# Reading the mutations of a minibinder against a Nonomuraea OmpA family protein

An isoleucine set in a strand rich in acidic residues marked this site on the target, an OmpA family protein from Nonomuraea. A 72-residue minibinder lay alongside it. Every structure and binding effect described here was predicted by computation, and none was measured.

Target sequence: MFRSLSVAVALVLSPTPAPSVPELAPDATGPVENLVLPVEDIIGEVESMDGTESETKQGRQVTVALTSDVLFPLNKWQLTAKARQRLRQVAEKVNAEGAGGVVKIEGHTDDQGTDAYNVALSRRRAQAVLQAMRGLLTGPGMTLQAGGYGESRPKLPNIVQGKPVEKNRAKNRRVEIVFTAKQ

Starting binder: MEKTYHLILKIKLTEEEFEKLKKAGIDGIQKENMEVFLRKDGDNYELIIIKEFPSEEEYEEYIKENGIDFNQ

Here is the predicted structure of the unmutated complex.
Amino acid sequence: MFRSLSVAVALVLSPTPAPSVPELAPDATGPVENLVLPVEDIIGEVESMDGTESETKQGRQVTVALTSDVLFPLNKWQLTAKARQRLRQVAEKVNAEGAGGVVKIEGHTDDQGTDAYNVALSRRRAQAVLQAMRGLLTGPGMTLQAGGYGESRPKLPNIVQGKPVEKNRAKNRRVEIVFTAKQ
Amino acid sequence: MEKTYHLILKIKLTEEEFEKLKKAGIDGIQKENMEVFLRKDGDNYELIIIKEFPSEEEYEEYIKENGIDFNQ
């Protein structure tokens, strides 16, 4: 009840206008010019300048994403020394900001390769991150869970207008570390 | 220390809306500090709009002025 009431009030007070097709495609004609496109979700993101690390927040859930390109050698799941240093810094953040409980480590790939190959690779990568972070978390009841999703949960579209978009593929190749923030 | 700040807006679409927007050339539009993508995930269709801000100050000011609440 308390959360539902707060969400309702915030939505009434958050008049983010839905974009119209003329704003997005001013030379479009026909049936699309009258579409009203209400925003369903609004997400804030802070990203490193090189795009290799990001943080998003939605309510109390915090997601730290590190691209696989900075964590692993090509097509491998063994962490580099630099990757282990970055993961220690992530663990420090989780310890400082996390409420405790389950910390999820979720592996993801781009769209290249088979589904079965990508699920196995992403799972192995998530496990490697879990092993590197084991013993670094000090919050109450903190436990680590690792999973791999292969290509099934892209952050951004791998293909746009029938063409691969490498900058998006690079961001899709990632490991996410998900935890609940303190109030 | 240099970071970029994004506001990501997600709009759920019907299949009909998705196909209309795709034919209108919406997918992949890039204007100034904004990118627009169409995404299909099984039977889920989305329009994704990414607004980029040049500084944390401009990002926070925009959020404050527009009353944006990430707890929806």
């Amino acid at each position: 009840m308390f959360r539902s009431l707060s969400v309702a009030v915030a939505l009434v007070l958050s008049p983010t206008p839905a974009p119209s097709v003329p704003e997005l495609a001013p030379d479009a004609t026909g049936p699309v010019e009258n579409l009203v496109l209400p925003v369903e979700d609004i997400i804030g993101e802070v990203e490193s300048m090189d795009g290799t690390e990001s943080e998003t927040k939605q309510g109390r859930q915090v997601t730290v994403a590190l691209t696989s390109d900075v964590l692993f050698p090509l097509n491998k799941w063994q962490l580099t020394a630099k990757a282990r240093q970055r993961l220690r810094q992530v663990a420090e953040k989780v310890n400082a900001e996390g409420a405790g409980g389950v910390v999820k480590i979720e592996g993801h790939t781009d769209d290249q390769g088979t589904d079965a190959y990508n699920v196995a690779l992403s799972r192995r990568r998530a496990q490697a991150v879990l092993q590197a972070m084991r013993g670094l978390l000090t919050g109450p009841g903190m436990t680590l869970q690792a999973g791999g999703y292969g290509e099934s949960r892209p952050k951004l579209p791998n293909i746009v207008q029938g063409k691969p978009v490498e900058k998006n593929r690079a961001k899709n190749r990632r490991v996410e570390i998900v935890f609940t923030a303190k109030q | 220390m240099e970071k970029t700040y994004h506001l990501i807006l997600k709009i759920k679409l019907t299949e009909e809306e998705f196909e209309k927007l795709k034919k209108a050339g919406i997918d992949g539009i890039q204007k100034e500090n904004m990118e627009v993508f169409l995404r299909k995930d099984g039977d889920n269709y989305e329009l994704i709009i990414i607004k980029e801000f040049p500084s944390e100050e401009e990002y926070e000011e925009y959020i404050k002025e527009n009353g944006i609440d990430f707890n929806q």

That isoleucine was the target's Ile42, touched by binder Leu7, Ile68 and Phe70. The binder's first strand formed backbone hydrogen bonds along the target from Glu40 to Glu47. Its first helix met target Val32 and Leu35, and its third strand reached target Pro157, Val160 and Lys167.

Each design was made from, and compared with, the best one so far, called the template. Mutations always refer to the binder.

## E2N and L9F

E2N with L9F appeared beneficial to predicted binding. In the binder's first strand, Leu9 had only grazed target Asp41, whereas Phe9 lay against target Pro19, Val39 and Ile42, a nonpolar surface suited to an aromatic ring. Binder Leu13 and Glu17 also reached target Leu37, although binder Leu7 left target Ile42.

Near the binder's N-terminus, Asn2 kept the glutamate's contacts with target Met49. The ring was therefore the likelier contributor, though neither mutation was tested alone. Both entered the template.

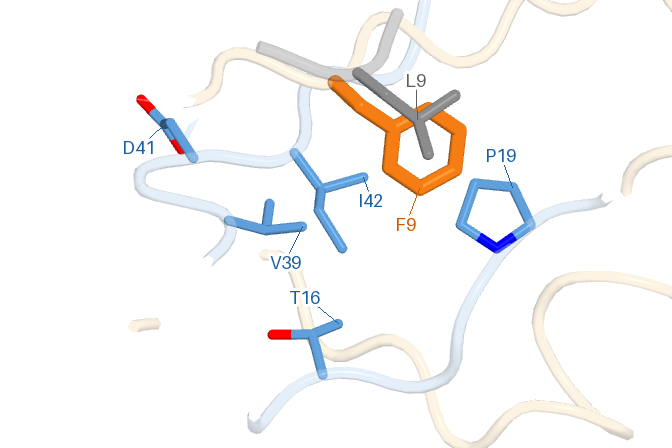
L9F beside target Pro19, Val39, Asp41 and Ile42, with the old side chain in gray, the new one in orange and target residues in blue. Throughout, dashed lines are the polar contacts of just the one model drawn; the description keeps to bonds found in a majority of the models.

## K3M

K3M was evaluated for its effect on binding, and the prediction was neutral. Lys3, early in the binder's first strand, rested on target Val46. Methionine kept that contact and extended to target Glu47 and Ser48, but touching more of the target brought no clear advantage. The template kept its lysine.

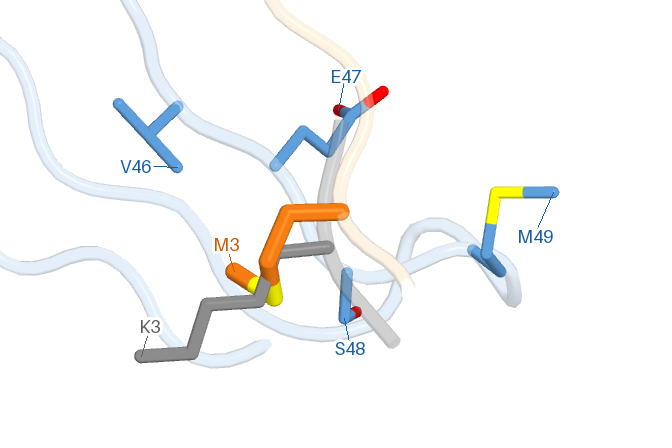
K3M with target Val46, Glu47, Ser48 and Met49.

## L38P

With L38P engineered into the binder, the target was expected to find it an essentially unchanged partner. Leu38, in the binder's third strand, had only brushed target Pro157, and proline made no lasting contact.

Proline lacks a backbone amide hydrogen and often distorts strands. Here the binder shifted, losing the hydrogen bond from its Thr4 to the backbone of target Glu47 and some packing on target Leu37, while its Phe37 gained target Leu156. The contacts did not explain why this cost so little. The mutation was left out.

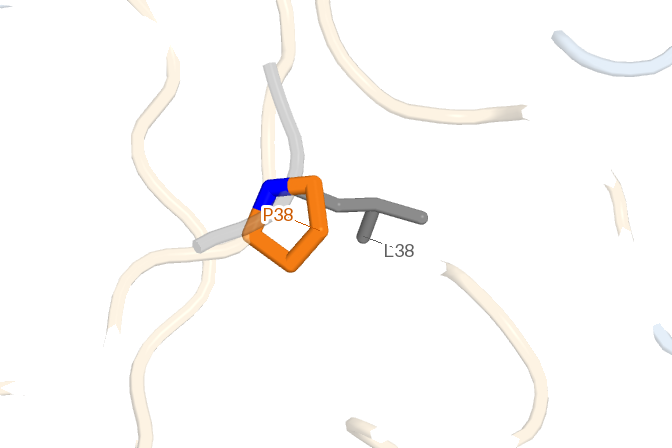
L38P, with no target residue near enough to be drawn.

## I26V and F70Y

With I26V and F70Y, the binder was predicted to hold the target less tightly. Both sat in binder loops. The shorter Val26 lost touch with target Leu24. Binder Tyr70 kept the backbone hydrogen bond to target Gly59 and the contact with Gly44, but traded target Ile42 and Ile43 for Lys57.

The added hydroxyl may have drawn the ring toward more polar surroundings, although the effects of the two mutations could not be separated. Neither was kept.

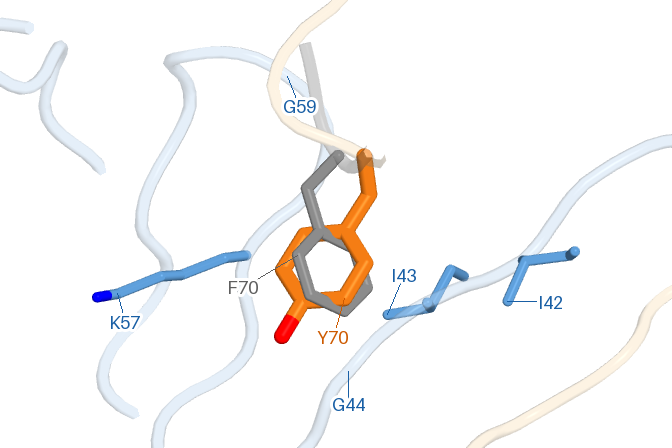
F70Y among target Ile42, Ile43, Gly44, Lys57 and Gly59.

## I8S

Computed affinity for the target after I8S was reduced. Ile8, in the binder's first strand, had paired its backbone with target Ile43 and laid its side chain against target Glu45. Serine preserved only the pairing, and the hydrogen bond from binder His6 to target Glu45 also disappeared.

Even a charged residue such as glutamate offers methylene groups to pack against, and isoleucine probably used them, perhaps steadying the glutamate for the histidine. New contacts with target Val7 and Val21 did not compensate, and the template retained Ile8.

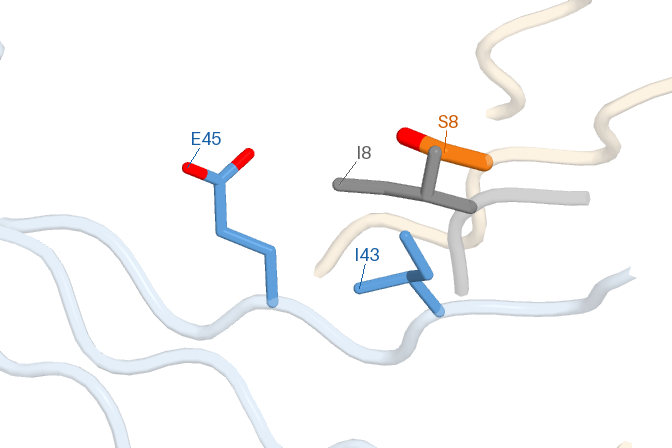
I8S opposite target Ile43 and Glu45.

## Y5F and I29S

When Y5F and I29S were introduced, modelled binding stayed about the same. Phe5 in the binder's first strand met target Val46 just as tyrosine had, suggesting that the hydroxyl was dispensable. In the binder's second strand, Ser29 gave up the isoleucine's contact with target Leu24 at no evident net cost. The template was unchanged.

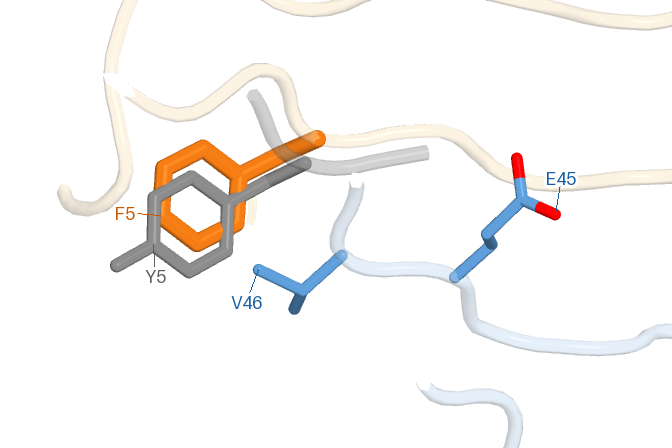
Y5F next to target Glu45 and Val46.

## M34Y

M34Y appeared detrimental to predicted binding. Met34, in the binder's third strand, had leaned on target Pro22, and tyrosine met target Leu11 instead. A slim, flexible side chain may have fitted this spot better than a rigid ring with a polar tip. Methionine stayed in the template.

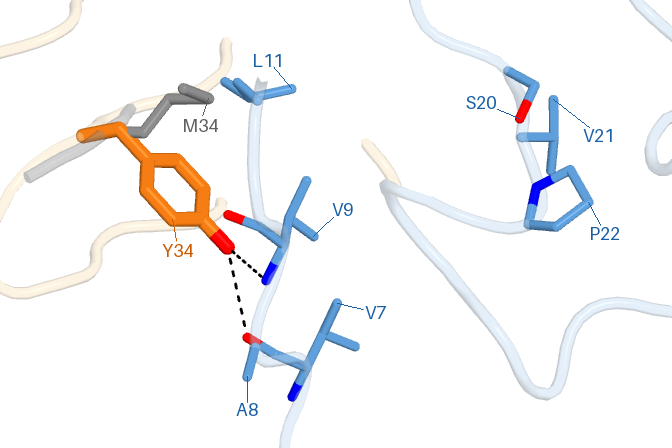
M34Y with target Val9, Leu11, Val21 and Pro22 among the surrounding residues.

## L13F and I29L

L13F and I29L were evaluated together, and the computed verdict on binding was unfavorable. Phe13, in a binder loop, still touched target Leu37, while binder Leu29 lost target Leu24. The binder also shifted, separating its Glu17 from target Leu37 and its Leu21 from target Leu35, and breaking a hydrogen bond between its Thr4 and target Glu47.

Because the same loss at position 29 had been tolerated with serine, crowding by the new ring was a plausible, unproven cause. Both mutations were dropped.

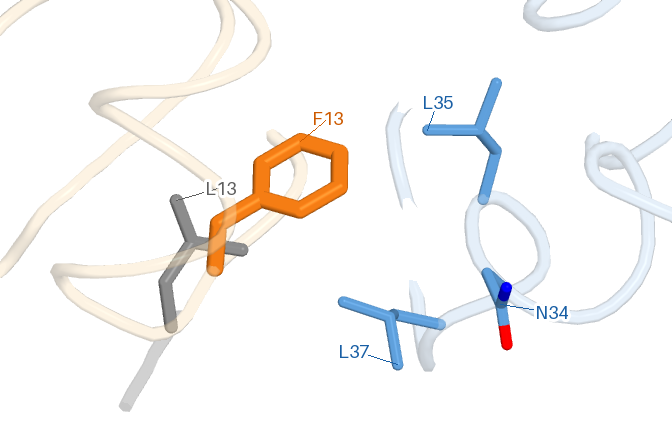
L13F near target Asn34, Leu35 and Leu37.

## K20R and I26L

Engineering in K20R and I26L was predicted to leave the target with an equally tight partner. Lys20, on the binder's first helix, had formed a salt bridge with target Glu33. Arginine carried the same charge but hydrogen-bonded to the backbone of target Pro31 instead.

Binder Leu26 left target Leu24 and only skimmed target Val9, while binder Leu21 gained target Val32. Either the lost contacts mattered little or the new ones offset them. Neither mutation was carried forward.

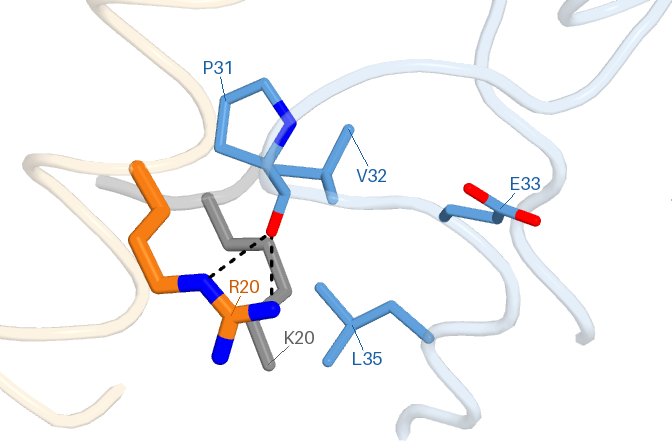
K20R with target Pro31, Val32, Glu33 and Leu35.

## I11S

With I11S, the modelled binder appeared to bind the target more tightly. Ile11, in the binder's first strand, had touched target Leu13, Leu37, Pro38 and Val39. Serine kept the packing against Leu37 and added a hydrogen bond to the backbone of target Pro38.

A small hydroxyl-bearing side chain can satisfy a backbone polar group as a hydrocarbon cannot, and this seemed to outweigh the lost packing. I11S joined E2N and L9F in the template.

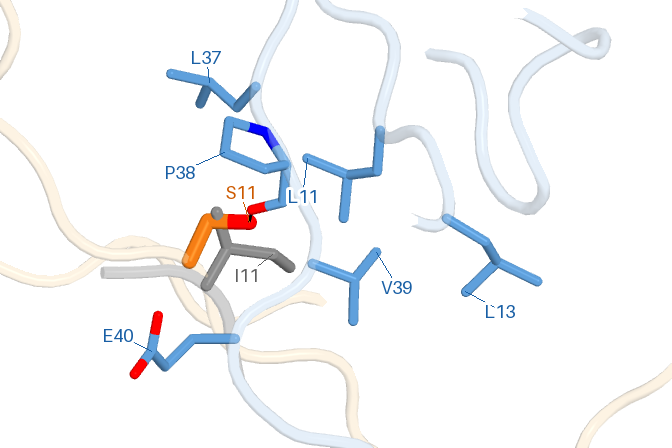
I11S beside target Leu13, Leu37, Pro38 and Val39.

## I68M and F70Q

Predicted affinity after I68M and F70Q was reduced. In the binder's C-terminal loop, Met68 kept target Ile42 and added target Pro17. Binder Gln70, however, held no stable contact, giving up the ring's packing on target Ile42, Ile43 and Gly44 along with the backbone hydrogen bond to target Gly59.

As in the design containing F70Y, a poorer result accompanied withdrawal from the target's isoleucines. This pointed to a need for a nonpolar ring, though both designs carried a second mutation. The template stayed as it was.

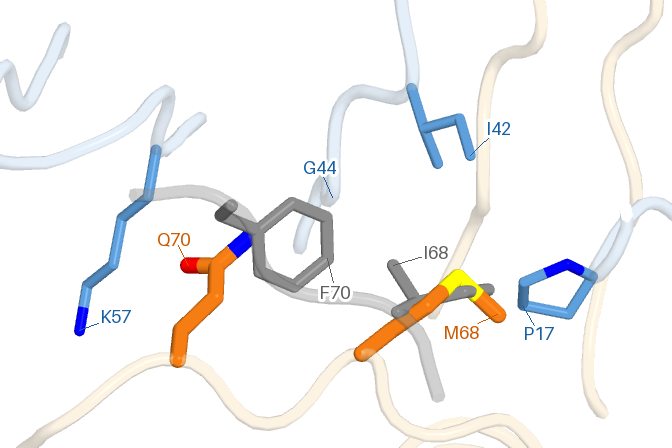
F70Q and I68M near target Pro17, Ile42, Gly44 and Lys57, with the old binder superimposed on the new pose.

## Y5H and Y59M

When Y5H and Y59M were introduced, computed binding weakened greatly. Binder His5 still rested on target Val46. Tyr59, on the binder's second helix, had lightly touched target Gly44 and Glu45, and methionine made no persistent contact. Elsewhere, binder Ser11 lost target Leu37.

These modest changes did not account for so large a drop. The tyrosines may have supported the binder's own fold beside the paired strand, but that remained conjecture. Both stayed in the template.

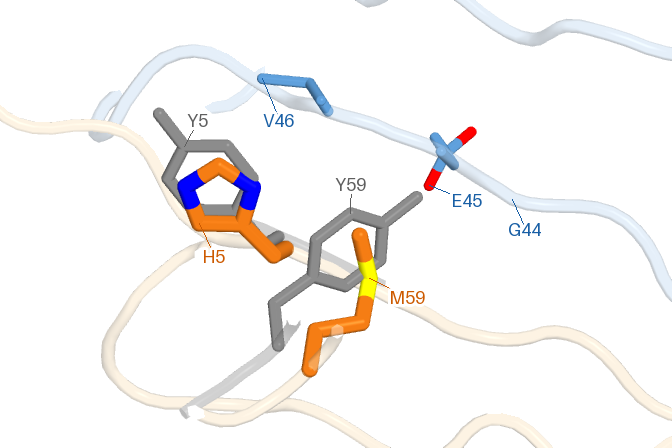
Y5H and Y59M alongside target Gly44, Glu45 and Val46.

## H6D and F9I

H6D with F9I appeared strongly detrimental to predicted binding. Binder His6 had hydrogen-bonded to target Glu45 and lain against target Glu47. Aspartate kept the backbone pairing but placed a negative charge near both glutamates, where repulsion would be expected.

Binder Phe9, in this template, touched target Leu11, Val21, Pro22, Val39 and Ile42, and the smaller isoleucine reached only Val39 and Ile42. Charge conflict and lost packing could each have contributed, and neither mutation was kept.

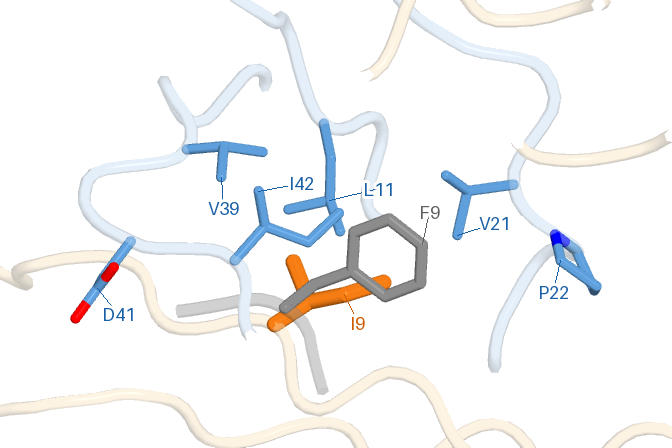
F9I amid target Leu11, Val21, Pro22, Val39 and Ile42.

## I8M and A24V

I8M and A24V were assessed for their effect on binding, and the prediction was unfavorable. Binder Met8 kept its backbone pairing, but its side chain lay on target Ile43 in place of Glu45. On the binder's first helix, Val24 met target Val9 where alanine had met Val7.

Serine at position 8 had also lost target Glu45, so the branched isoleucine seemed well shaped for that contact, although A24V may have shared the blame. The pair was set aside.

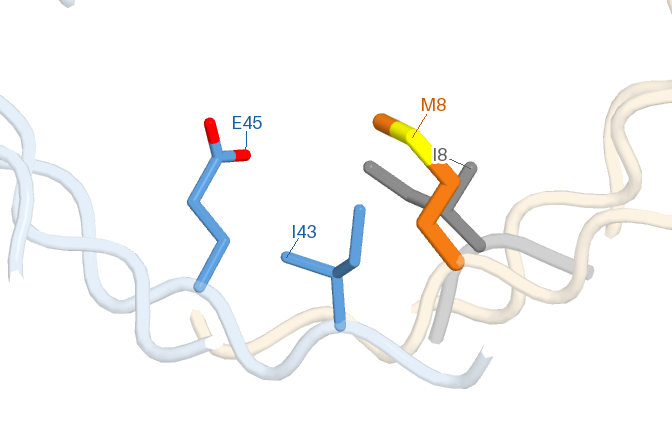
I8M opposite target Ile43 and Glu45.

## N2L

With N2L engineered in, the target was expected to find the binder much the same partner. Binder Asn2 by now made only glancing contact with target Ser48 and Met49. Leucine regained packing and a backbone hydrogen bond with target Met49, while binder Lys10 slipped off target Ile43. Contacts so near a chain end may be too mobile to add much. The template kept Asn2.

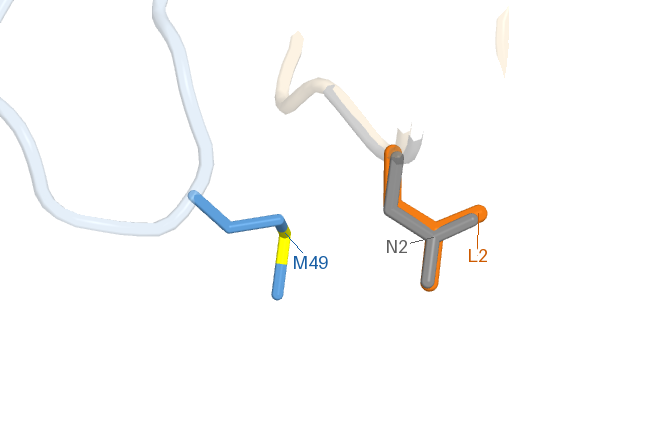
N2L next to target Met49.

## K20L and R39M

With K20L and R39M, the binder was predicted to grip the target more tightly. Binder Leu20 exchanged the salt bridge to target Glu33 for packing against target Leu5 and Val7. In the binder's third strand, Met39 exchanged the arginine's hydrogen bond to the backbone of target Pro154 for packing against target Leu156 and Pro157.

Exposed polar interactions compete with water, so covering nonpolar surface may have been worth more at these spots. Neither mutation could be credited alone, and both entered the template.

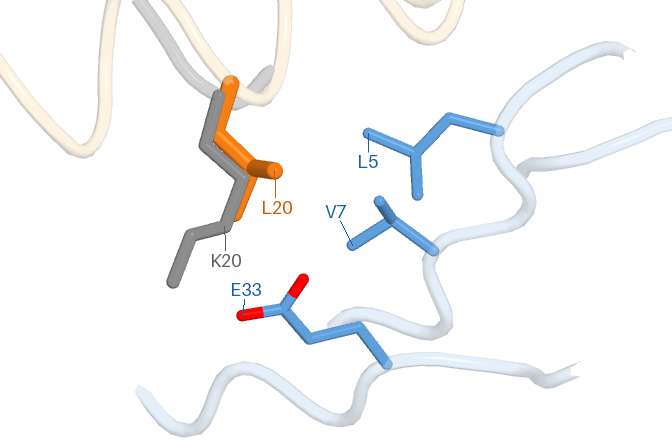
K20L with target Leu5, Val7 and Glu33.

## K3W and I26F

Modelled affinity after K3W and I26F was reduced. Binder Trp3 spread from target Val46 to Glu47, Ser48 and Glu53, and binder Phe26 left target Leu24 for Val9, Ala25 and Val32.

Meanwhile, binder Phe9 lost target Leu11, binder Ser11 lost target Leu37, and binder Leu20 lost target Leu5. Accommodating one or both large rings may have disturbed more useful packing elsewhere. Neither mutation was adopted.

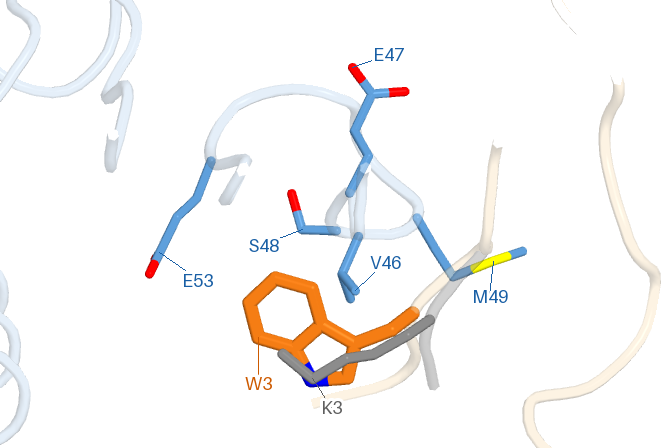
K3W beside target Val46, Glu47, Ser48 and Glu53.

## E2N, L9F, I11S, K20L and R39M together

The best design of the series carried these five mutations, and its predicted binding ranked far above that of the starting binder. Its interface was modelled with confidence.

Final binder: MNKTYHLIFKSKLTEEEFELLKKAGIDGIQKENMEVFLMKDGDNYELIIIKEFPSEEEYEEYIKENGIDFNQ

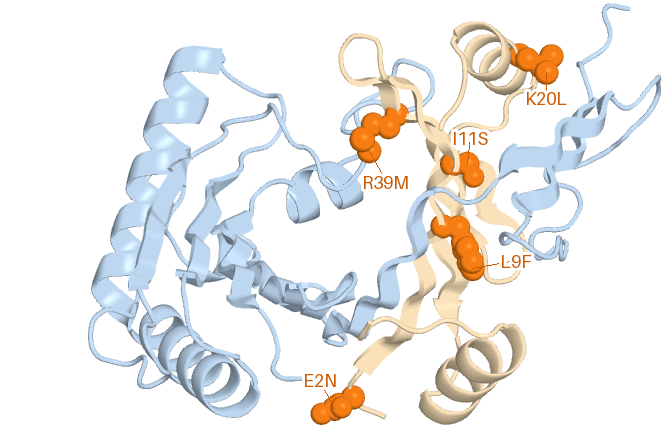
The whole final complex, with the target in pale blue, the binder in pale orange and the side chains that differ from the start as orange spheres.

## What the predictions favored

The predictions favored a binder strand paired with the target's backbone from Glu40 to Glu47. Along that strand they preferred histidine at position 6 and isoleucine at 8 against target Glu45, phenylalanine at 9 over target Val39 and Ile42, and a small hydrogen-bonding serine at 11 beside target Pro38. Single mutations supported the choices at 8 and 11, while those at 6 and 9 rested on paired changes.

Around the strand, the favored side chains were mostly nonpolar: binder Leu20 on target Leu5 and Val7, binder Met34 on target Pro22, binder Met39 on target Leu156 and Pro157, and binder Phe70 on target Ile42 and Ile43. Binder position 5 accepted tyrosine or phenylalanine, and position 2 accepted asparagine or leucine.

The poorer designs suggested avoiding negative charge near target Glu45 and Glu47, added polarity at binder position 70, and the joint loss of the binder's tyrosines at 5 and 59. Designs with new rings at binder positions 3, 13, 26 or 34 also fared worse, though only the last was tested alone. Overall, the predictions favored side chains that suited the local surface while leaving the paired strand well seated.